# Antibody Fv designs against a Eubacteriales helix-turn-helix domain protein

Target, a helix-turn-helix domain protein from Eubacteriales: MQRRETAWERVPVVMDLSYAAILLGVSLDRLRKLAQRGEFPAFKVGKLWRVNKTDMLFYIQKQVKTS

Starting Fv, numbered sequentially along each chain: VH: QVQLPESGPRLVKPSETLSLTCSVSGEKIGKGFKLWTWIRQHPGKGLEWIGNILRQGLAFYSPSLKTRLTISIDTSKNQFYLRLNSATAADTAVYYCARHGENNGDDDDGTDAMDVWGQGTTVTVSS VL: DIVMTQSPLSLPVTPGEPASISCRSSQSYVLPNGKNLIDWYLQKPGQSPQLLIYLASNRASGVPDRFSGSGSGTYFTLKISRVEAEDVGVYYCMQSPIELSTFGQGTKVEIK

Structure prediction before any mutation:
């Protein structure tokens, strides 16, 4: 199935964790667990996890090195 | 061994869409965080990065081309694609696909570079 | 926009002698671990480019040890300790962040 692209320029400066999970192709539950362990660069505003676009970019860049 | 042959029409008329396919073999493009990349080289000129895409469809585009450019991916066919709208003679080039990222040798940091390239395909935009 | 400037653009060499190519970026790109996202590629006549150096100084698999990369920040160098006839072609540096990769103009190395 051909996937519809998301251009990086259209990614919001701050996103919720569910959107970050979609972009990374991982389950929200898995990404929440990584965030809770400090292994994903998310932060809380109240009870909600948020992700900065810049931190997302560095996370992706780091993952490209992993085989 | 990973291979990335490019395919598509070799002659494109001005104003039409330039469309290319990269068919990946020896590796599944739906796995991992590699960037599947397009590069071009105009006749007698240097290399120009066009853009890349992650397996989920997150794409990064060259600013000079982004208004005309779409890169897409189909993990079930193990292919990714280049579409460049409103072609002009300035788009005449050899087009390469490449893989960005692979762990190479004993370095724990892995390879953050384009370590596998296709053979290239020449596209001419001409009446 | 990032601009990568190579020097020289043309480099005639005598086999057995050293060669050096420089690359200057308009902006540095350094990973949190201090590593520079600078690659070097060689395009031999009639061939696709091939990776020589990544992260400024790491040789790719199968690349002879006569090739070395160094530098940091905005200034980087590729050195060939003893040029061989098979080393002819065009050398490109590249600053390679995934969101915007930029090649230098290329340095044509040829036997004089």
């Amino acid at each position: 199935m051909q996937r519809r692209e998301t251009a990086w320029e259209r990614v919001p400066v701050v996103m919720d964790l569910s959107y970050a999970a979609i972009l990374l192709g991982v389950s929200l539950d898995r990404l929440r667990k990584l965030a809770q362990r400090g292994e994903f660069p998310a932060f809380k505003v109240g009870k909600l996890w948020r992700v900065n676009k810049t931190d997302m970019l560095f996370y992706i860049q780091k993952q490209v090195k992993t085989s | 061994q990973v291979q990335l042959p490019e395919s598509g029409p070799r002659l494109v008329k001005p104003s039409e869409t330039l469309s290319l396919t990269c068919s990946v073999s020896g590796e599944k493009i739906g796995k991992g965080f590699k960037l599947w990349t397009w590069i071009r080289q105009h006749p007698g000129k240097g290399l120009e990065w066009i853009g890349n895409i992650l397996r989920q469809g997150l794409a990064f585009y060259s600013p000079s081309l982004k208004t005309r450019l779409t890169i897409s991916i189909d993990t079930s066919k193990n292919q990714f694609y280049l579409r460049l709208n409103s072609a002009t003679a300035a788009d005449t080039a050899v087009y390469y696909c490449a893989r960005h990222g692979e762990n190479n040798g004993d370095d724990d940091d892995g390879t953050d570079a384009m370590d596998v390239w296709g053979q290239g395909t020449t596209v001419t935009v001409s009446s | 926009d990032i601009v990568m400037t190579q020097s020289p653009l043309s480099l005639p060499v005598t086999p057995g002698e050293p060669a050096s190519i420089s690359c200057r970026s308009s902006q540095s790109y350094v990973l949190p671990n201090g590593k520079n996202l600078i690659d070097w590629y060689l395009q031999k006549p009639g061939q696709s480019p091939q990776l020589l150096i990544y992260l400024a100084s790491n040789r790719a698999s199968g690349v002879p040890d006569r090739f070395s990369g160094s530098g940091s920040g905005t200034y980087f160098t590729l050195k060939i300790s003893r040029v061989e006839a098979e080393d002819v072609g065009v050398y490109y540096c590249m600053q390679s962040p995934i969101e915007l990769s930029t090649f230098g103009q290329g340095t044509k190395v040829e036997i004089k």

All structures and binding outcomes here were predicted by computation, and none was measured.

## 1. Light-chain I98V

Light-chain I98V left predicted affinity about the same. In CDR-L3, isoleucine had rested against target Leu57, Ile60 and Gln61. Valine traded Leu57 for Val64 and kept the backbone hydrogen bond to Gln61, so either branched hydrophobe seemed to suit this helix. The starting design remained the current lead.

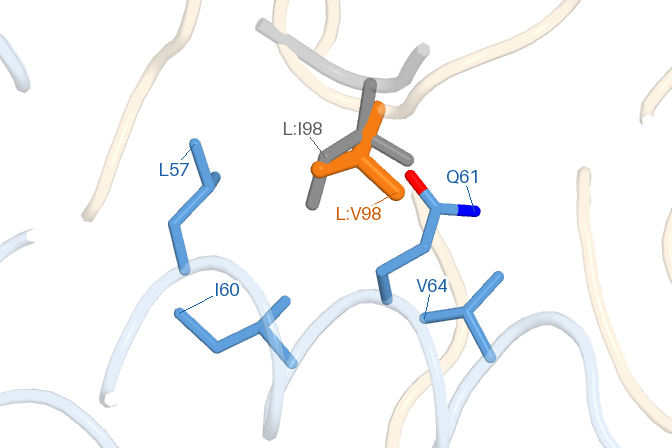
Light-chain I98V, with the old side chain in gray, the new one in orange, and target Leu57, Ile60, Gln61 and Val64 in blue. Throughout, dashed lines are the polar contacts of just the one model drawn; the text goes by what most predictions agree on, which may be fewer bonds.

## 2. Heavy-chain A59M

Heavy-chain A59M was predicted to be harmless but no help, and was not kept. This CDR-H2 residue paired its backbone with target Thr6 and Trp8, which methionine also did while reaching Ala7. Heavy-chain Tyr61 gained a hydrogen bond to target Glu9, perhaps offset by lost framework contacts with the target's N-terminus.

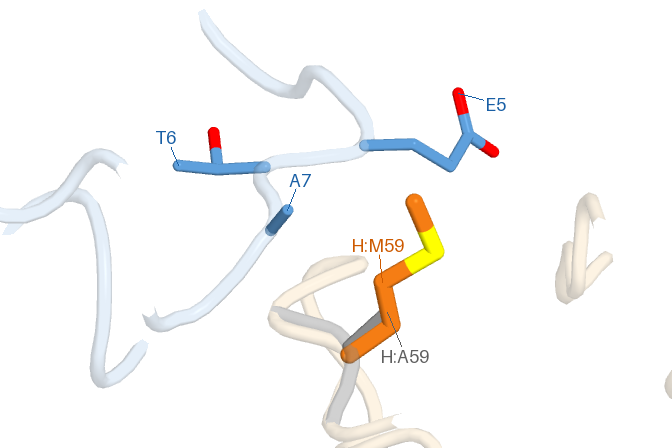
Heavy-chain A59M beside target Glu5, Thr6 and Ala7.

## 3. Light-chain L31N

The predicted effect of light-chain L31N was neutral, and the lead stood. The CDR-L1 leucine had only grazed target Gln61 and Lys65, and asparagine grazed Lys65 alone. With so little contact, a polar replacement probably had little to disturb.

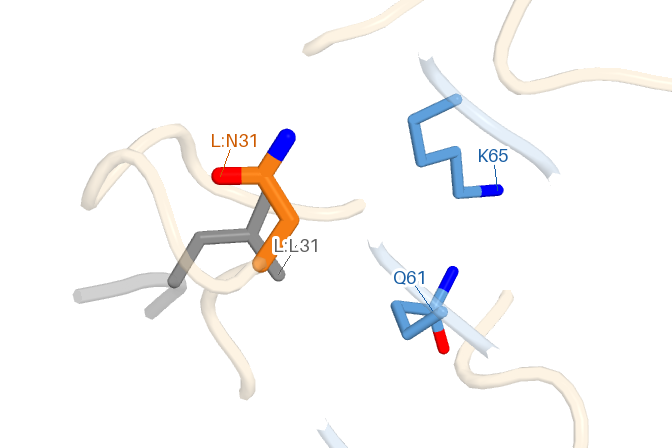
Light-chain L31N with target Gln61 and Lys65.

## 4. Heavy-chain L58F

With heavy-chain L58F, predicted affinity fell sharply, and the change was dropped. The CDR-H2 leucine had nestled among target Thr6, Trp8 and Leu23. The variant could not be placed reliably, so its contacts were unknown, but a rigid aromatic ring may have been too bulky for a space that suited leucine.

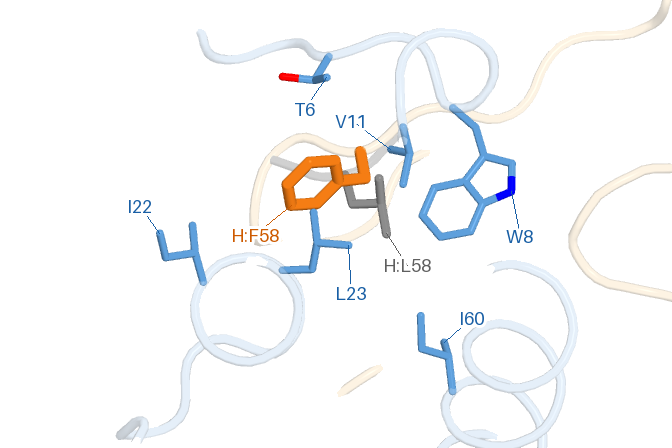
Heavy-chain L58F among target Thr6, Trp8, Val11, Ile22, Leu23 and Ile60.

## 5. Light-chain L31V

Light-chain L31V was predicted to bind about as well as the current lead and was not adopted. Faint contact with target Gln61 and Lys65 gave way to equally faint contact with Phe58. Leucine, asparagine and valine all fared alike, as might be expected at the rim of an interface.

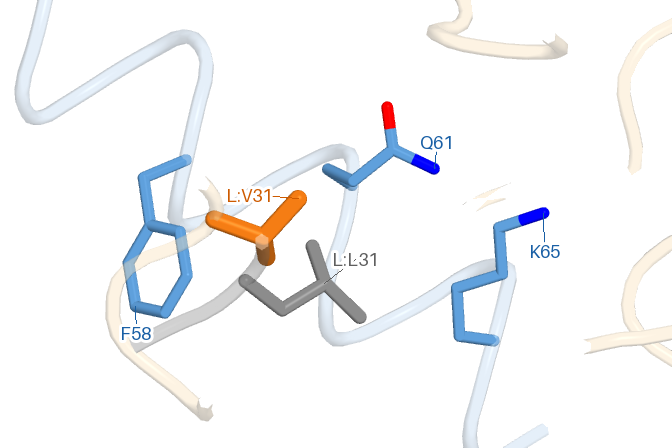
Light-chain L31V near target Phe58, Gln61 and Lys65.

## 6. Heavy-chain E102P

Predicted affinity rose with heavy-chain E102P, and this design became the current lead. The CDR-H3 glutamate had merely brushed target Ser67, whereas proline lay against Val64. A nonpolar ring suits a valine neighbor, and proline may also have stiffened the loop. The gain came despite lost framework hydrogen bonds to target Met1 and Arg3, suggesting that these were dispensable.

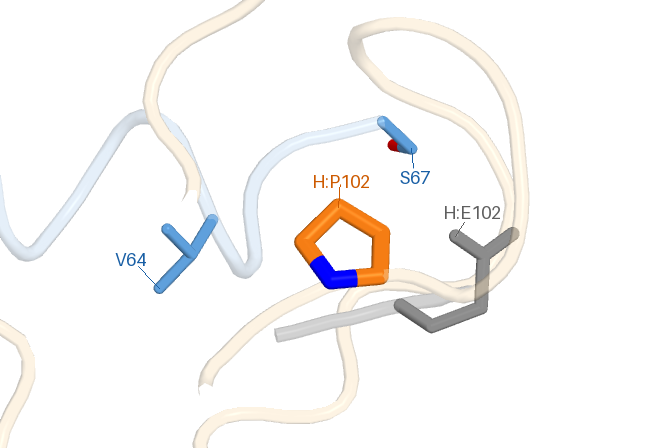
Heavy-chain E102P with target Val64 and Ser67.

## 7. Heavy-chain R55K

Heavy-chain R55K had a negative predicted effect, so arginine stayed. From CDR-H2 it had hydrogen-bonded to the backbone of target Leu24 and Gly25, while lysine only skimmed those residues and Arg4. A new hydrogen bond from heavy-chain Gln56 to target Arg4 did not make up the difference. Since the charge was unchanged, the reach and hydrogen-bonding geometry of the guanidinium group probably mattered.

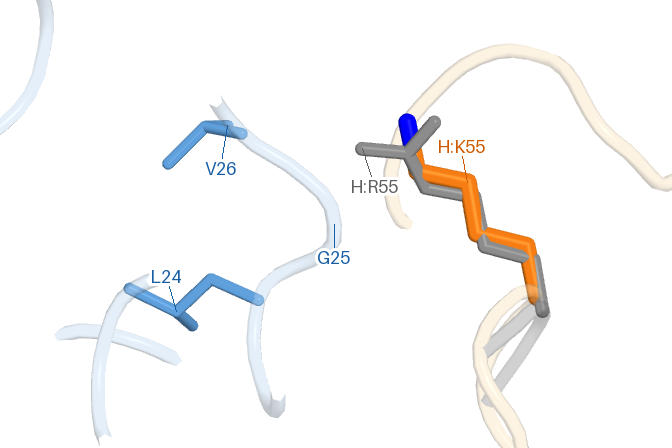
Heavy-chain R55K beside target Leu24, Gly25 and Val26.

## 8. Heavy-chain G57I/A59T and light-chain P32R

The design with heavy-chain G57I/A59T and light-chain P32R was predicted to bind better and became the current lead. In CDR-H2, Ile57 kept glycine's backbone pairing with target Thr6 and added packing against Arg3 and Leu23. Heavy-chain Thr59 preserved the pairing with target Thr6 and Trp8, met Glu5, and added a hydrogen bond to the Thr6 backbone. Both new residues are beta-branched, a shape that favors extended strands.

In CDR-L1, proline had leaned on target Phe58, while arginine contacted Lys62 and Val64 and paired its backbone with Lys62. The Fv also moved on the target, and no single change could be credited.

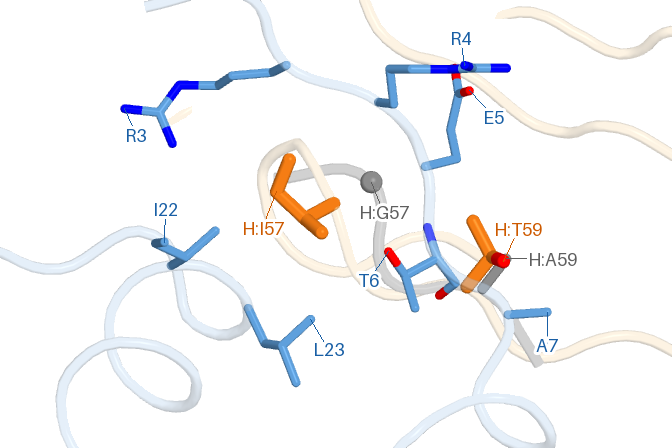
Heavy-chain G57I/A59T alongside target Arg3 to Ala7, Ile22 and Leu23.

## 9. Heavy-chain I57L/N103R/D108S

Heavy-chain I57L/N103R/D108S made no clear difference to predicted binding and was set aside. Leucine retained the contacts with target Arg3 and Thr6 but exchanged Leu23 for Ile22. In CDR-H3, Arg103 lay against target Gln61 where asparagine had only grazed Lys62, and position 108 stayed without a lasting contact. Gains and losses elsewhere may have cancelled.

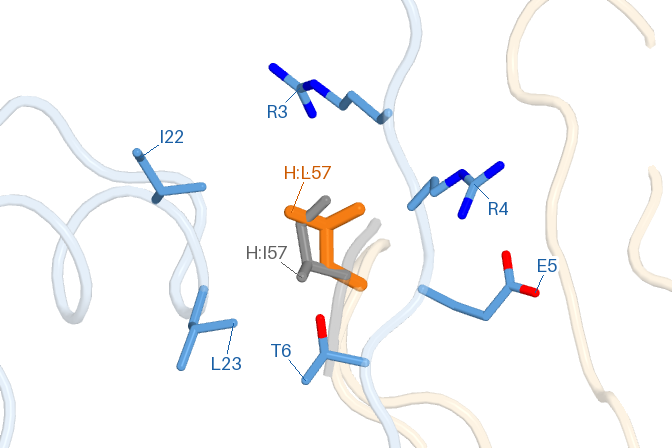
Heavy-chain I57L with target Arg3 to Thr6, Ile22 and Leu23.

## 10. Heavy-chain L58Y/N103T/N104Y

Heavy-chain L58Y/N103T/N104Y was predicted to be very harmful and was discarded. In the lead, heavy-chain Leu58 sat against target Trp8, while the CDR-H3 asparagines scarcely reached target Lys62 and Tyr59. No dependable arrangement emerged for the variant. Design 4 made the aromatic ring at position 58 the likeliest cause, although the other changes could have contributed.

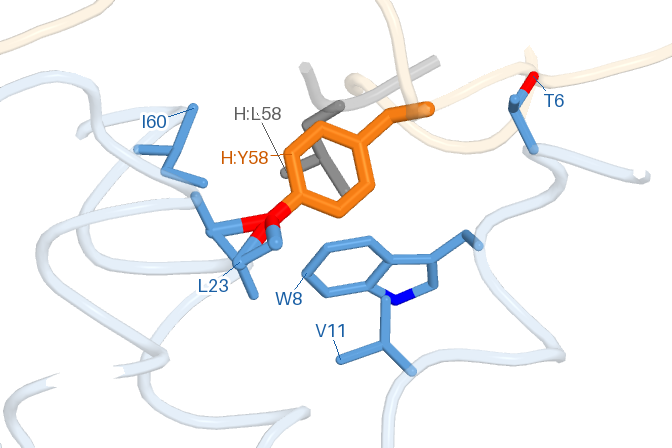
Heavy-chain L58Y among target Thr6, Trp8, Val11, Leu23 and Ile60.

## 11. Light-chain L37G

Light-chain L37G caused a large fall in predicted affinity and was rejected. The CDR-L1 leucine had pressed against target Gln61. Glycine lost that contact, and the Fv settled differently, parting light-chain Leu31 from target Gln63. New heavy-chain contacts with target Gln63, Val64 and Lys65 did not compensate. Removing the side chain probably left a gap and may have loosened the loop.

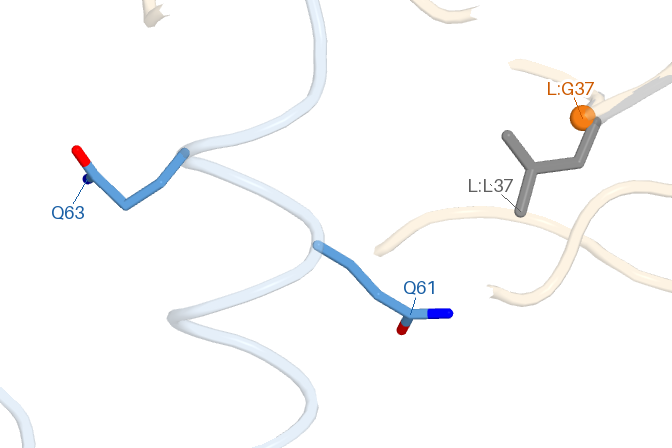
Light-chain L37G with target Gln61 and Gln63.

## 12. Heavy-chain F60M/D108W and light-chain L37N

Together, heavy-chain F60M/D108W and light-chain L37N had a strongly negative predicted effect, leaving the lead unchanged. Heavy-chain Phe60 had bridged target Trp8 and Leu57, light-chain Leu37 had met target Gln61, and heavy-chain Asp108 had no consistent partner. The new complex was too uncertain to interpret. Lost hydrophobic packing at positions 60 and 37 was plausible, but could not be separated from the added tryptophan.

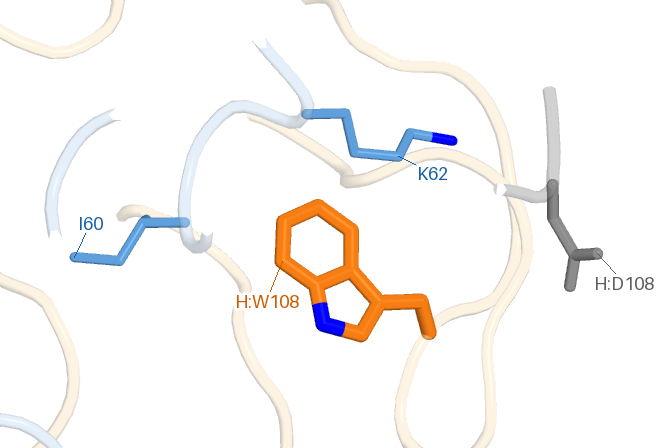
Heavy-chain D108W, laid onto the earlier design's pose, with target Ile60 and Lys62.

## 13. Heavy-chain L58N/D112Y and light-chain I98L

The Fv carrying heavy-chain L58N/D112Y and light-chain I98L was predicted to bind far worse and was not kept. It sat differently on the target, with heavy-chain Asn58 leaving target Trp8 for Lys53 and Leu57. Heavy-chain Tyr112 met target Lys62, where aspartate had brushed Gln61. Light-chain Leu98 exchanged target Ile60 for Phe58, and its backbone hydrogen bond moved from Gln61 to Gln63.

Heavy-chain Leu54 and Ile57 also lost their packing against target Ile60 and Arg3, respectively. A polar residue at position 58 may have unseated this hydrophobic part of CDR-H2, though that change was not tested alone.

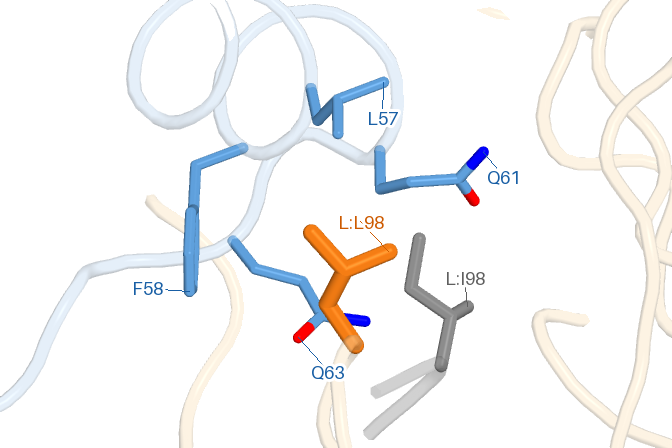
Light-chain I98L, with the old binder laid onto the new pose, near target Leu57, Phe58, Gln61 and Gln63.

## 14. Heavy-chain A113Y

Heavy-chain A113Y was predicted to be helpful and was carried into the current lead. The CDR-H3 alanine had made no persistent contact, but tyrosine reached target Val64 and Lys65. Its broad ring probably suited both the valine and the aliphatic stem of the lysine. As the Fv repositioned, heavy-chain Leu35 gained target Val64 and heavy-chain Leu58 regained target Leu23, while heavy-chain Phe60 lost target Leu57.

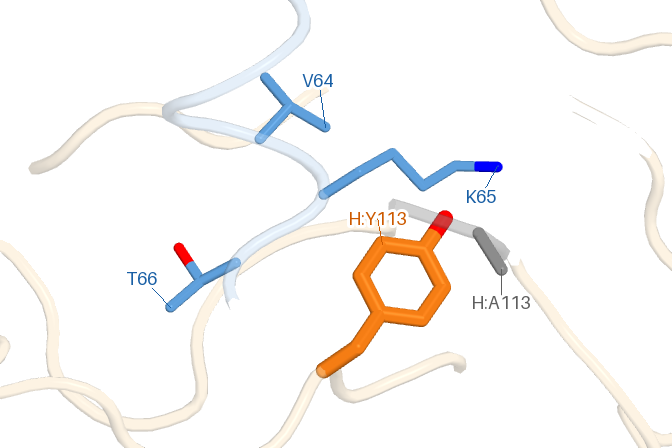
Heavy-chain A113Y, with the old binder laid onto the new pose, beside target Val64, Lys65 and Thr66.

## 15. Light-chain V30Y

Predicted affinity held steady with light-chain V30Y, which was not retained. Valine and tyrosine alike made only glancing contact with target Phe58 from CDR-L1, so the larger side chain apparently found no extra surface to cover.

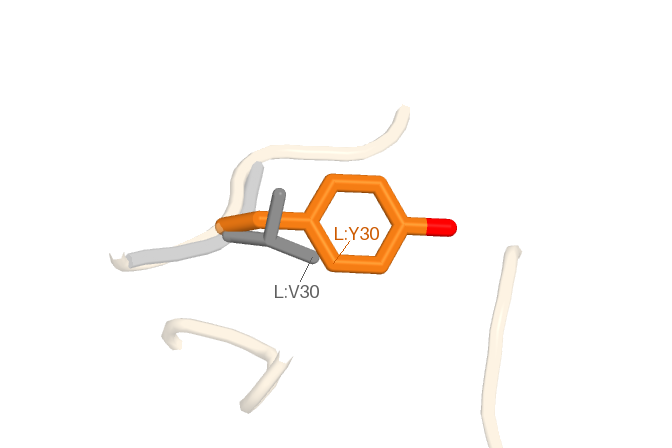
Light-chain V30Y, with no target residue near enough to be drawn.

## 16. Light-chain D39A

Predicted affinity fell steeply with light-chain D39A, so aspartate stayed. It had formed a salt bridge with target Lys65, whereas alanine had no stable partner. The complex rearranged, and heavy-chain Pro102 and Tyr113 both lost target Val64. The charge pair may therefore have held this end of the target against CDR-H3.

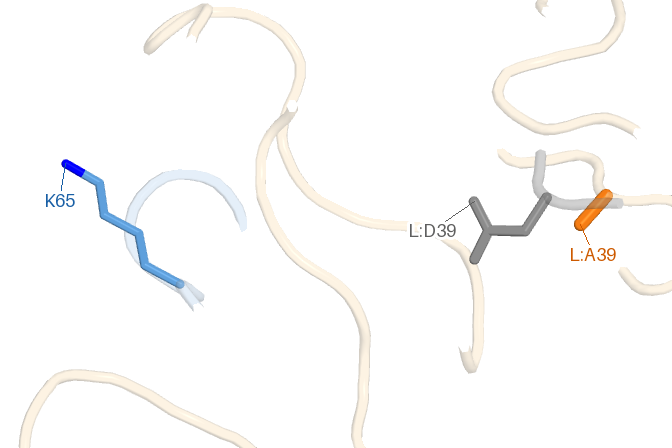
Light-chain D39A with target Lys65.

## Final design and target preferences

Design 14 was the best overall and was predicted to bind far better than the start, with a confidently modelled interface. It carried heavy-chain G57I/A59T/E102P/A113Y and light-chain P32R.

Final Fv: VH: QVQLPESGPRLVKPSETLSLTCSVSGEKIGKGFKLWTWIRQHPGKGLEWIGNILRQILTFYSPSLKTRLTISIDTSKNQFYLRLNSATAADTAVYYCARHGPNNGDDDDGTDYMDVWGQGTTVTVSS VL: DIVMTQSPLSLPVTPGEPASISCRSSQSYVLRNGKNLIDWYLQKPGQSPQLLIYLASNRASGVPDRFSGSGSGTYFTLKISRVEAEDVGVYYCMQSPIELSTFGQGTKVEIK

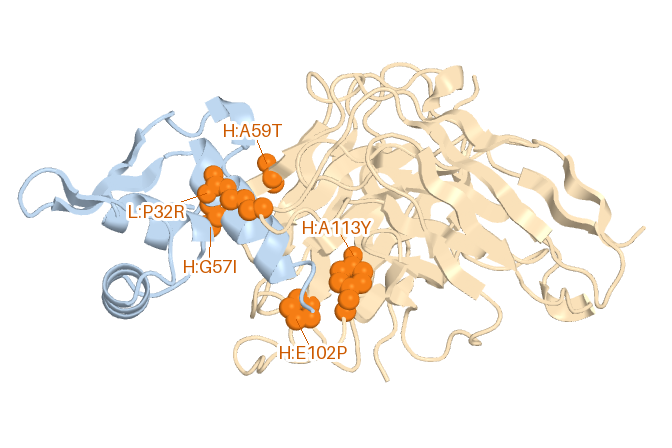
The whole final complex, with the target in pale blue, the binder in pale orange and side chains that differ from the start as orange spheres.

The predictions favored a CDR-H2 whose backbone paired with target Thr6 and Trp8 through positions 57 and 59, both of which accepted several side chains. Around that pairing, hydrophobic heavy-chain Leu54, Ile57, Leu58 and Phe60 covered target Trp8, Leu23 and Ile60. Heavy-chain position 58 favored leucine, and position 55 favored arginine for bonding to the target backbone at Gly25.

At target Val64 and Lys65, the predictions favored ring-bearing side chains at heavy-chain positions 102 and 113, here proline and tyrosine, together with acidic light-chain Asp39. Along the preceding helix they favored leucine at light-chain position 37 against target Gln61, and accepted isoleucine or valine at light-chain position 98. Light-chain Arg32 ended in a salt bridge with target Asp55, though its own contribution was never isolated.

Changes at light-chain positions 30 and 31 offered no predicted gain. Those to avoid were lysine at heavy-chain position 55, aromatic and possibly polar residues at heavy-chain position 58, removal of the light-chain Leu37 side chain, and loss of the negative charge facing target Lys65.